Biochemist: The target is an XRE family transcriptional regulator from Alteromonadales: MQVKSFFTERLKQARQSMKISQKDLGIKIGIDPGSASGRMNHYETGRHMPDIAILKKMATELNVPVNYFFCESEESATLACLIDKLDENGKRKLIQLLQAK

The starting nanobody, numbered sequentially along its chain, is: QVQLQESGGGLVQAGGSLRLSCAASGRNIIVLTMGWYRQAPGKERELVATINLLGDTKYADSVRGRFTIARDNAKNTVYLQMNSLNPEDTAVYYCNANVMRPPGPLTEDYWGQGTQVTVSS

A model of the two together, with the target as the first chain:
């Protein structure tokens, strides 16, 4: 029995947001074109968990931080993406704003 | 889709002031950066001012000290206060918004239709 995880939901959401197919994403992260669609489908359905190297390549291609894949709430996933778009000065400013509350 | 509603342009004498407004609307959006660009006839579109959702601003050198950008995050609205206008400020002014739909990651730029600002001498 396959168990759906936050990882599978987040991978699917990011891929669909970028309007990229399972096959194309698989090819972009270095999976052989002949097996890319099947391998990516196994990741998205939770049949297989990618190793850290594949996770990093997925994160890079999908323009998300690696922690995005493990955010339990939509709010946390949204925050992960927002923070990742800030440079280091912006991140420092955000920390200061939260401390001033 | 996202829509930008611009207002506030017009004709003004040199030394005068105008205030431009632009409101971004759309379902389930986060507006990251808003700003104003301008294009005079025969010239390329150029940055005037931007403001991100943390309040960080950028200004073109030609408008620094004369123009002020401000933003109301609750209304997704940006304002450009233009003071000490001179004929060189004559252009079509375009609102720009960079938008993300939660949870991301994709962002897209949206542009207003443009509003004419004409400064007579």
């Amino acid at each position: 029995m396959q168990v759906k995880s936050f990882f599978t939901e987040r991978l699917k959401q990011a891929r669909q947001s970028m309007k990229i197919s399972q096959k194309d994403l698989g090819i972009k992260i270095g999976i052989d074109p002949g097996s890319a669609s099947g391998r990516m489908n196994h990741y998205e359905t939770g049949r297989h968990m990618p190793d850290i190297a594949i996770l990093k390549k997925m994160a890079t291609e999908l323009n998300v931080p690696v922690n995005y894949f493990f955010c339990e709430s939509e709010e946390s996933a949204t925050l992960a993406c927002l923070i990742d778009k800030l440079d280091e000065n912006g991140k420092r400013k955000l920390i200061q704003l939260l401390q001033a509350k | 889709q996202v829509q930008l509603q611009e207002s506030g342009g017009g004709l003004v004498q040199a030394g005068g002031s105008l205030r431009l407004s632009c409101a971004a609307s759309g379902r389930n959006i986060i507006v990251l950066t808003m700003g104003w660009y301008r294009q005079a006839p025969g010239k390329e579109r150029e940055l005037v001012a931007t403001i991100n959702l943390l309040g960080d601003t950028k200004y073109a050198d030609s408008v620094r000290g004369r123009f002020t950008i401000a933003r109301d995050n609750a209304k997704n609205t940006v304002y450009l206060q233009m003071n000490s206008l001179n004929p060189e400020d004559t252009a079509v002014y375009y609102c720009n918004a960079n938008v993300m739909r939660p949870p991301g990651p994709l962002t897209e730029d949206y542009w207003g239709q443009g509003t004419q600002v004409t400064v007579s001498s």

Structural biologist: All structures and binding outcomes here are predictions, with no measurements behind them.

Biochemist: Are M100→L and P102→V, in the binder's CDR3, likely to strengthen binding?

Structural biologist: No, they are predicted to weaken it. M100 rests against the target's C81, L82 and K85, and P102 against its T78. The candidate cannot be placed reliably, so its contacts offer no explanation. The starting design remains the current lead.

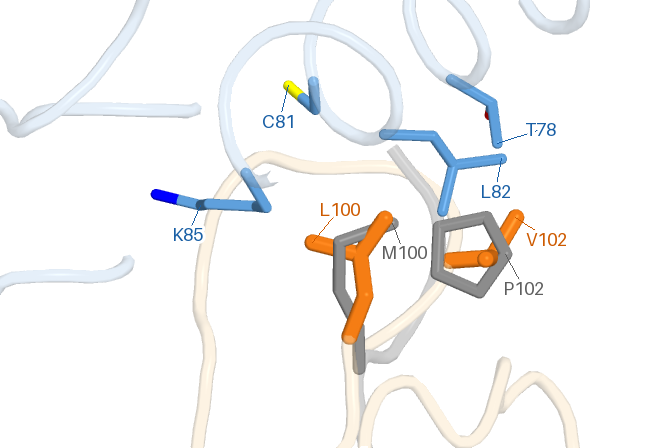
M100→L and P102→V by target T78, C81, L82 and K85, with old side chains gray, new ones orange and target residues blue. Throughout, dashed lines are the polar contacts of just the one model drawn; the text counts only contacts that most of the models share.

Biochemist: With L54→V in CDR2 and G104→Q in CDR3, would the binder hold more firmly?

Structural biologist: Yes, more firmly in the prediction. The smaller valine keeps leucine's contacts with target L86 and G90, adds K93, L94 and L97, and forms a backbone hydrogen bond to K93, perhaps by sitting closer to that helix. Q104 lies against target S17, which glycine only grazed. Either could contribute, and both enter the current lead.

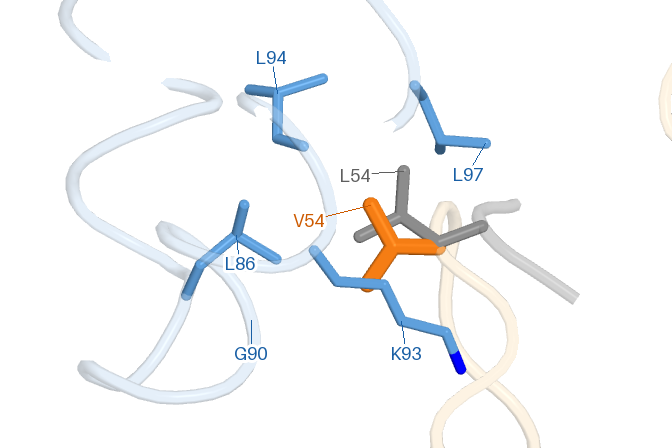
L54→V beside target L86, G90, K93, L94 and L97.

Biochemist: Do G55→L in CDR2 and M100→L leave binding unchanged?

Structural biologist: No, predicted binding goes down. Like glycine, L55 only skims target K93, so its bulk buys little. L100 keeps target L82 but loses C81, and the binder's P103 and Q104 leave target E74 and S17. CDR3 may be seated less well, and the lead stands.

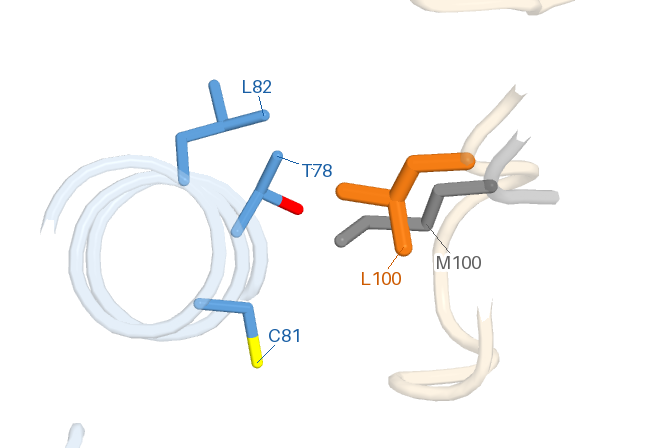
M100→L near target T78, C81 and L82.

Biochemist: Is L32→F in CDR1 with D56→L in CDR2 beneficial, detrimental or neutral?

Structural biologist: Strongly detrimental, as modelled. L32 fits against target L82 and K85, where a ring may be too bulky. D56 forms a salt bridge with target K93, close to the like-charged D87, and leucine offers no polar replacement. Without a dependable pose, these remain guesses. Neither mutation stays.

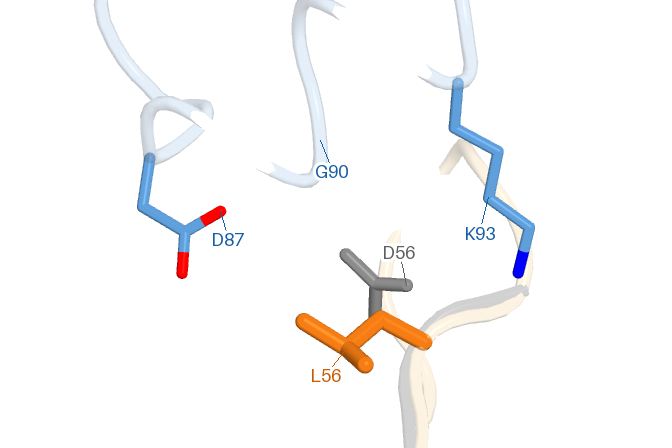
D56→L overlaid on the lead's pose, near target D87, G90 and K93.

Biochemist: Would L32→F with P105→V in CDR3 compromise the hold?

Structural biologist: Yes, severely, according to the prediction. P105 nestles against target A14, V64 and Y68, and its ring restricts the backbone in a way valine cannot. Again no reliable pose emerges. L32→F is common to both large losses, which makes it suspect without isolating it. The lead is unchanged.

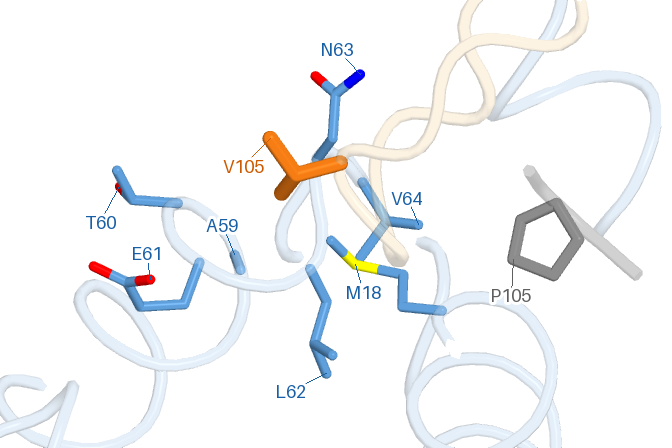
P105→V overlaid on the lead's pose, near target M18, L62 and V64.

Biochemist: Should I prioritize P103→L with L106→I, both in CDR3?

Structural biologist: No, expected binding falls sharply. L103 gives up proline's contact with target Q13, keeps E74, and makes backbone hydrogen bonds to Y68 and T78. I106 adds target M18 to S17. However, the binder's L32 loses target L82 and its P105 loses Y68, so the new bonds may cost nonpolar packing. Both are dropped.

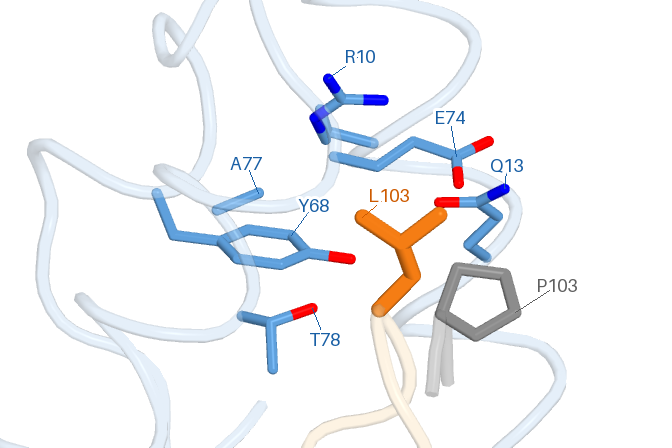
P103→L among target Q13, Y68, E74 and T78.

Biochemist: Is G55→Q with P103→R likely to strengthen binding?

Structural biologist: No, the prediction is weaker binding. Q55 stays at the fringe of target K93. R103 forms a salt bridge with target E74 and the same backbone bonds as L103, but the binder's L32 and P105 again lose L82 and Y68. That repetition suggests proline at 103 helps position the loop. The lead stays.

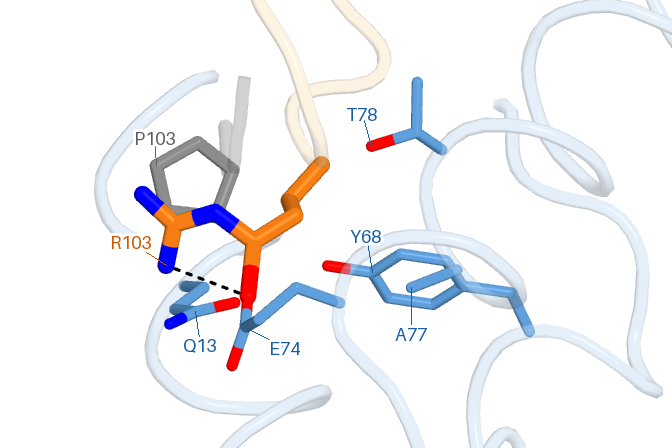
P103→R near target Y68, E74 and T78.

Biochemist: Would L32→I and P105→L give a firmer grip?

Structural biologist: No, the computed grip is much looser. I32 keeps target K85 but misses L82, perhaps because it branches closer to the backbone. L105 retains target A14 and Y68 and gains a backbone hydrogen bond to S17, but loses V64. Preserving nonpolar character seems insufficient when the shape changes. Neither is kept.

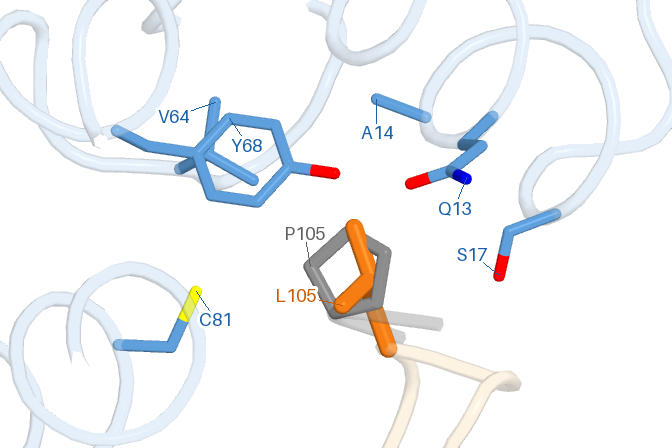
P105→L among target A14, S17, V64 and Y68.

Biochemist: Does binding stay the same with G55→Y and D56→Q?

Structural biologist: No, predicted binding goes up. Tyrosine reaches target L97, which glycine, leucine and glutamine did not. Q56 trades the salt bridge with target K93 for a hydrogen bond to D87 and contact with G90, plausibly relieving repulsion between the two aspartates. Although the binder's M100 loses target C81, both mutations join the current lead.

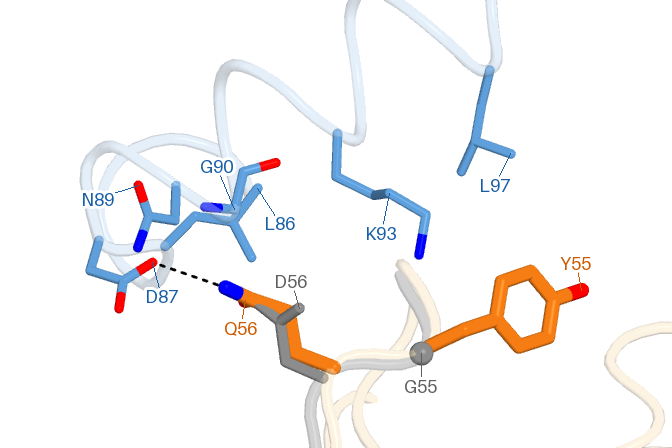
G55→Y and D56→Q beside target D87, G90, K93 and L97.

Biochemist: Which label suits reverting V54→L and Q56→D: beneficial, detrimental or neutral?

Structural biologist: Detrimental, in the model. L54 has a backbone hydrogen bond to target K93 but lacks valine's packing against K93 and L97. D56 regains its salt bridge while losing target D87 and G90. The bridge apparently cannot offset those losses, so V54 and Q56 stay.

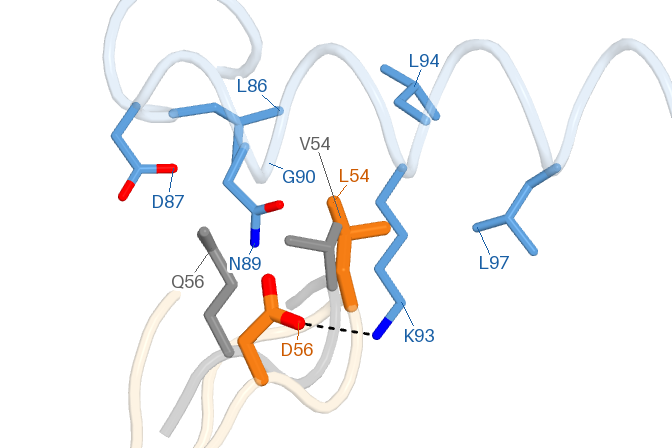
V54→L and Q56→D near target D87, G90, K93 and L97.

Biochemist: Would Y55→G with P102→V loosen the hold?

Structural biologist: Yes, that is the prediction. Glycine surrenders the ring's contact with target L97 and merely brushes K93. Position 102 hardly meets target T78 with either side chain. Losing tyrosine is the visible explanation, though removing proline could also relax CDR3. The lead holds.

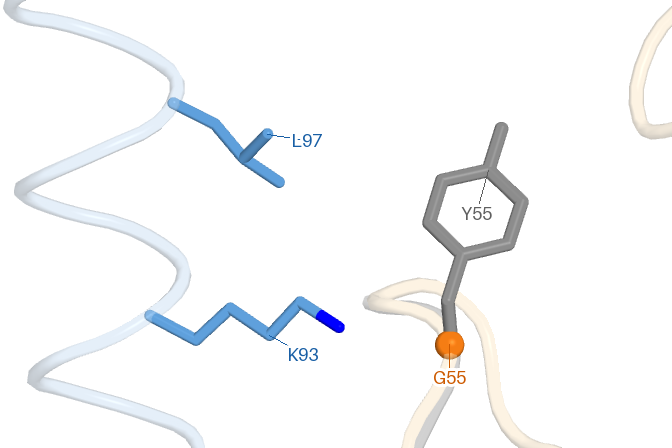
Y55→G near target K93 and L97.

Biochemist: Is Q56→D with P105→L worth prioritizing?

Structural biologist: No, modelled binding drops steeply. D56 pairs with target K93 but again puts negative charge beside D87. L105 exchanges target V64 for C81 and a backbone bond to S17, while the binder's P103 and Q104 lose target Q13 and S17. Both loops may suffer, and neither mutation is retained.

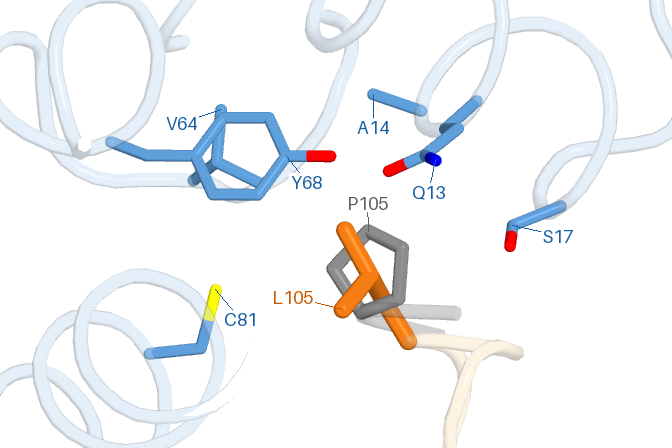
P105→L near target A14, S17, V64, Y68 and C81.

Biochemist: Are I30→D in CDR1 and V54→T likely to improve binding?

Structural biologist: No, they are predicted to weaken it greatly. Aspartate brings charge to where I30 meets target L82. Threonine resembles valine in shape but brings a hydroxyl toward target L86, L94 and L97. Either could disfavor burial against leucines, though no trustworthy pose shows this. The lead remains.

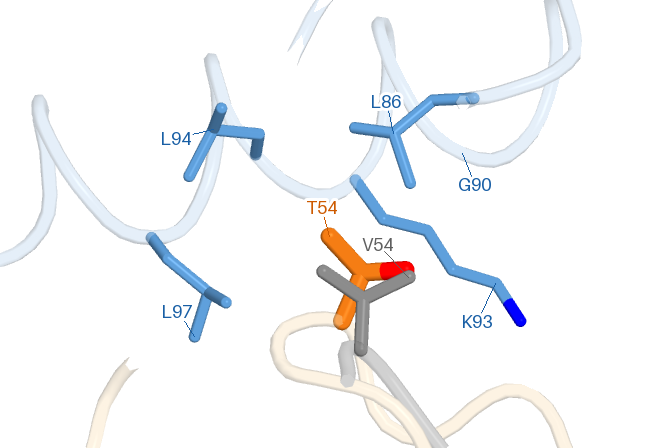
V54→T by target L86, G90, K93, L94 and L97.

Biochemist: With Y55→S and P105→F, would the binder hold on more tightly?

Structural biologist: No, far less tightly, as computed. Serine does not reach target L97. F105 keeps target V64 and Y68 but swaps A14 for C81, and the binder's P103 and Q104 again lose Q13 and S17. The larger ring may displace its neighbors. Both are set aside.

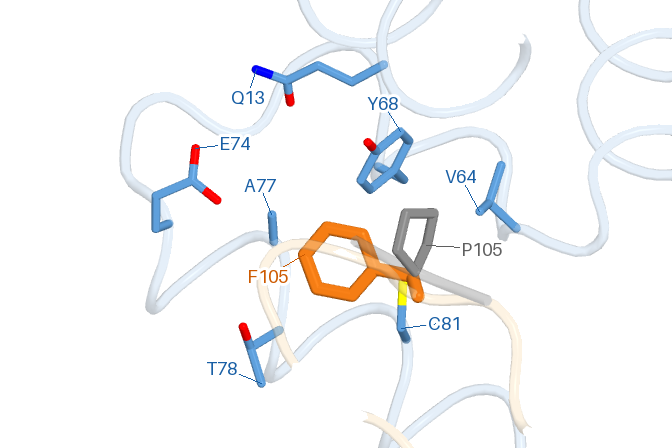
P105→F among target V64, Y68 and C81.

Biochemist: Do P102→A and L106→F leave binding unchanged?

Structural biologist: No, expected binding goes down. A102 is as marginal to target T78 as proline, and F106 lies on target S17 as leucine does. The contacts don't explain the decline, and the lead is unchanged.

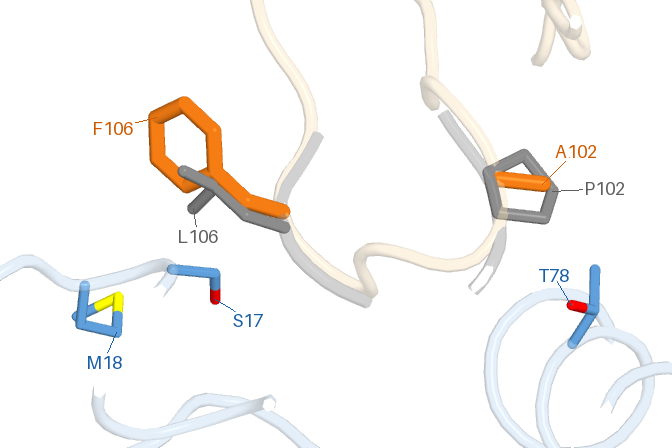
P102→A and L106→F near target S17, M18 and T78.

Biochemist: Is P103→M with P105→L beneficial, detrimental or neutral?

Structural biologist: The prediction says detrimental. M103 leaves target Q13 and spreads over R10, Y68, E74 and A77. L105 gains target S17 and M18 but loses Y68. Meanwhile the binder's Q104 and L106 lose S17, and its L32 loses L82. Without these prolines, the loop may settle less favorably despite new contacts. Neither mutation stays.

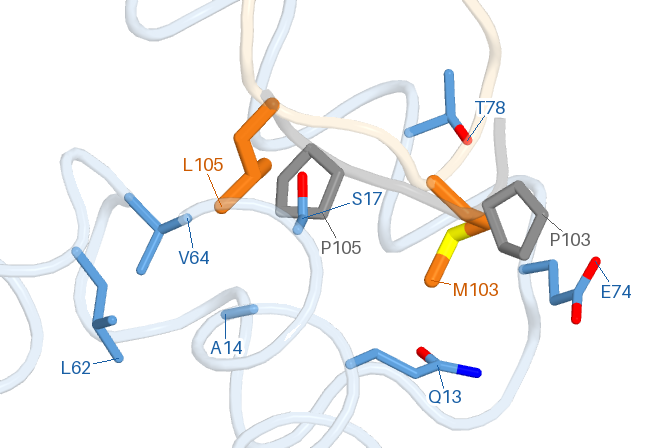
P103→M and P105→L near target A14, S17, V64 and E74.

Biochemist: Would M100→L with T107→F in CDR3 compromise the hold?

Structural biologist: Unlikely; the hold is predicted to tighten. L100 meets target L82 just as methionine does. Where threonine only grazed target K85, F107 covers C81, L82 and K85, whose long carbon chain can support a ring. The binder's L32 loses L82. F107 is the plausible source of the gain, though it is not isolated. Both enter the current lead.

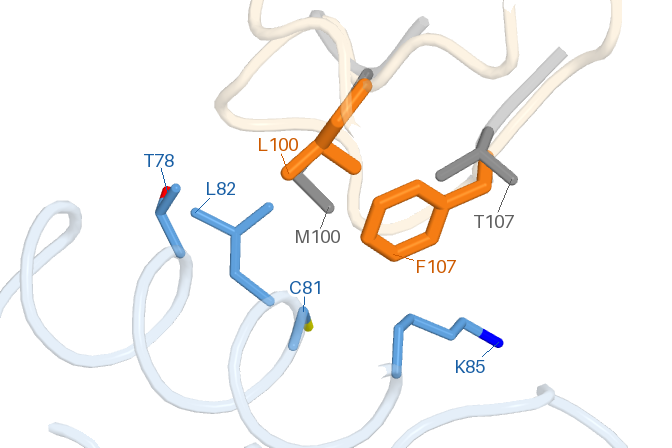
M100→L and T107→F against target C81, L82 and K85.

Biochemist: Which design is best overall?

Structural biologist: That last candidate, carrying L54→V, G55→Y, D56→Q, M100→L, G104→Q and T107→F. It has a confidently modelled interface and is predicted to bind far better than the start: QVQLQESGGGLVQAGGSLRLSCAASGRNIIVLTMGWYRQAPGKERELVATINLVYQTKYADSVRGRFTIARDNAKNTVYLQMNSLNPEDTAVYYCNANVLRPPQPLFEDYWGQGTQVTVSS

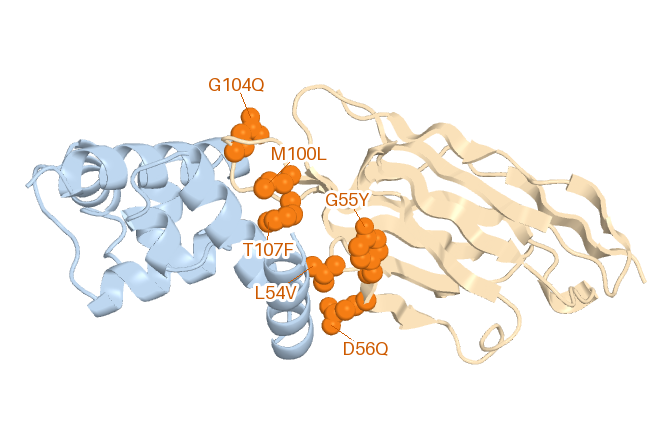
The final complex, with the target pale blue, the binder pale orange and side chains differing from the start as orange spheres.

Biochemist: What does this target want from a binder?

Structural biologist: The predictions favor nonpolar cover over target C81, L82 and K85, supplied by the binder's I30, L32, L100 and aromatic F107. In CDR2, they favor compact, nonpolar V54 against target L86, G90, K93, L94 and L97, and neutral, polar Q56 bonding to D87. Tyrosine is favored at binder position 55, though its L97 contact is not prominent in the final model. In CDR3, they favor P105 against target A14, V64 and Y68, with Q104 and L106 on S17.

They disfavor replacing the binder's prolines at 102, 103 and 105, reshaping L32, putting polar groups at 30 and 54, and returning negative charge to 56. Because mutations come in pairs, each preference is an inference, but extra hydrogen bonds or salt bridges repeatedly fail to raise predicted binding when existing packing is lost.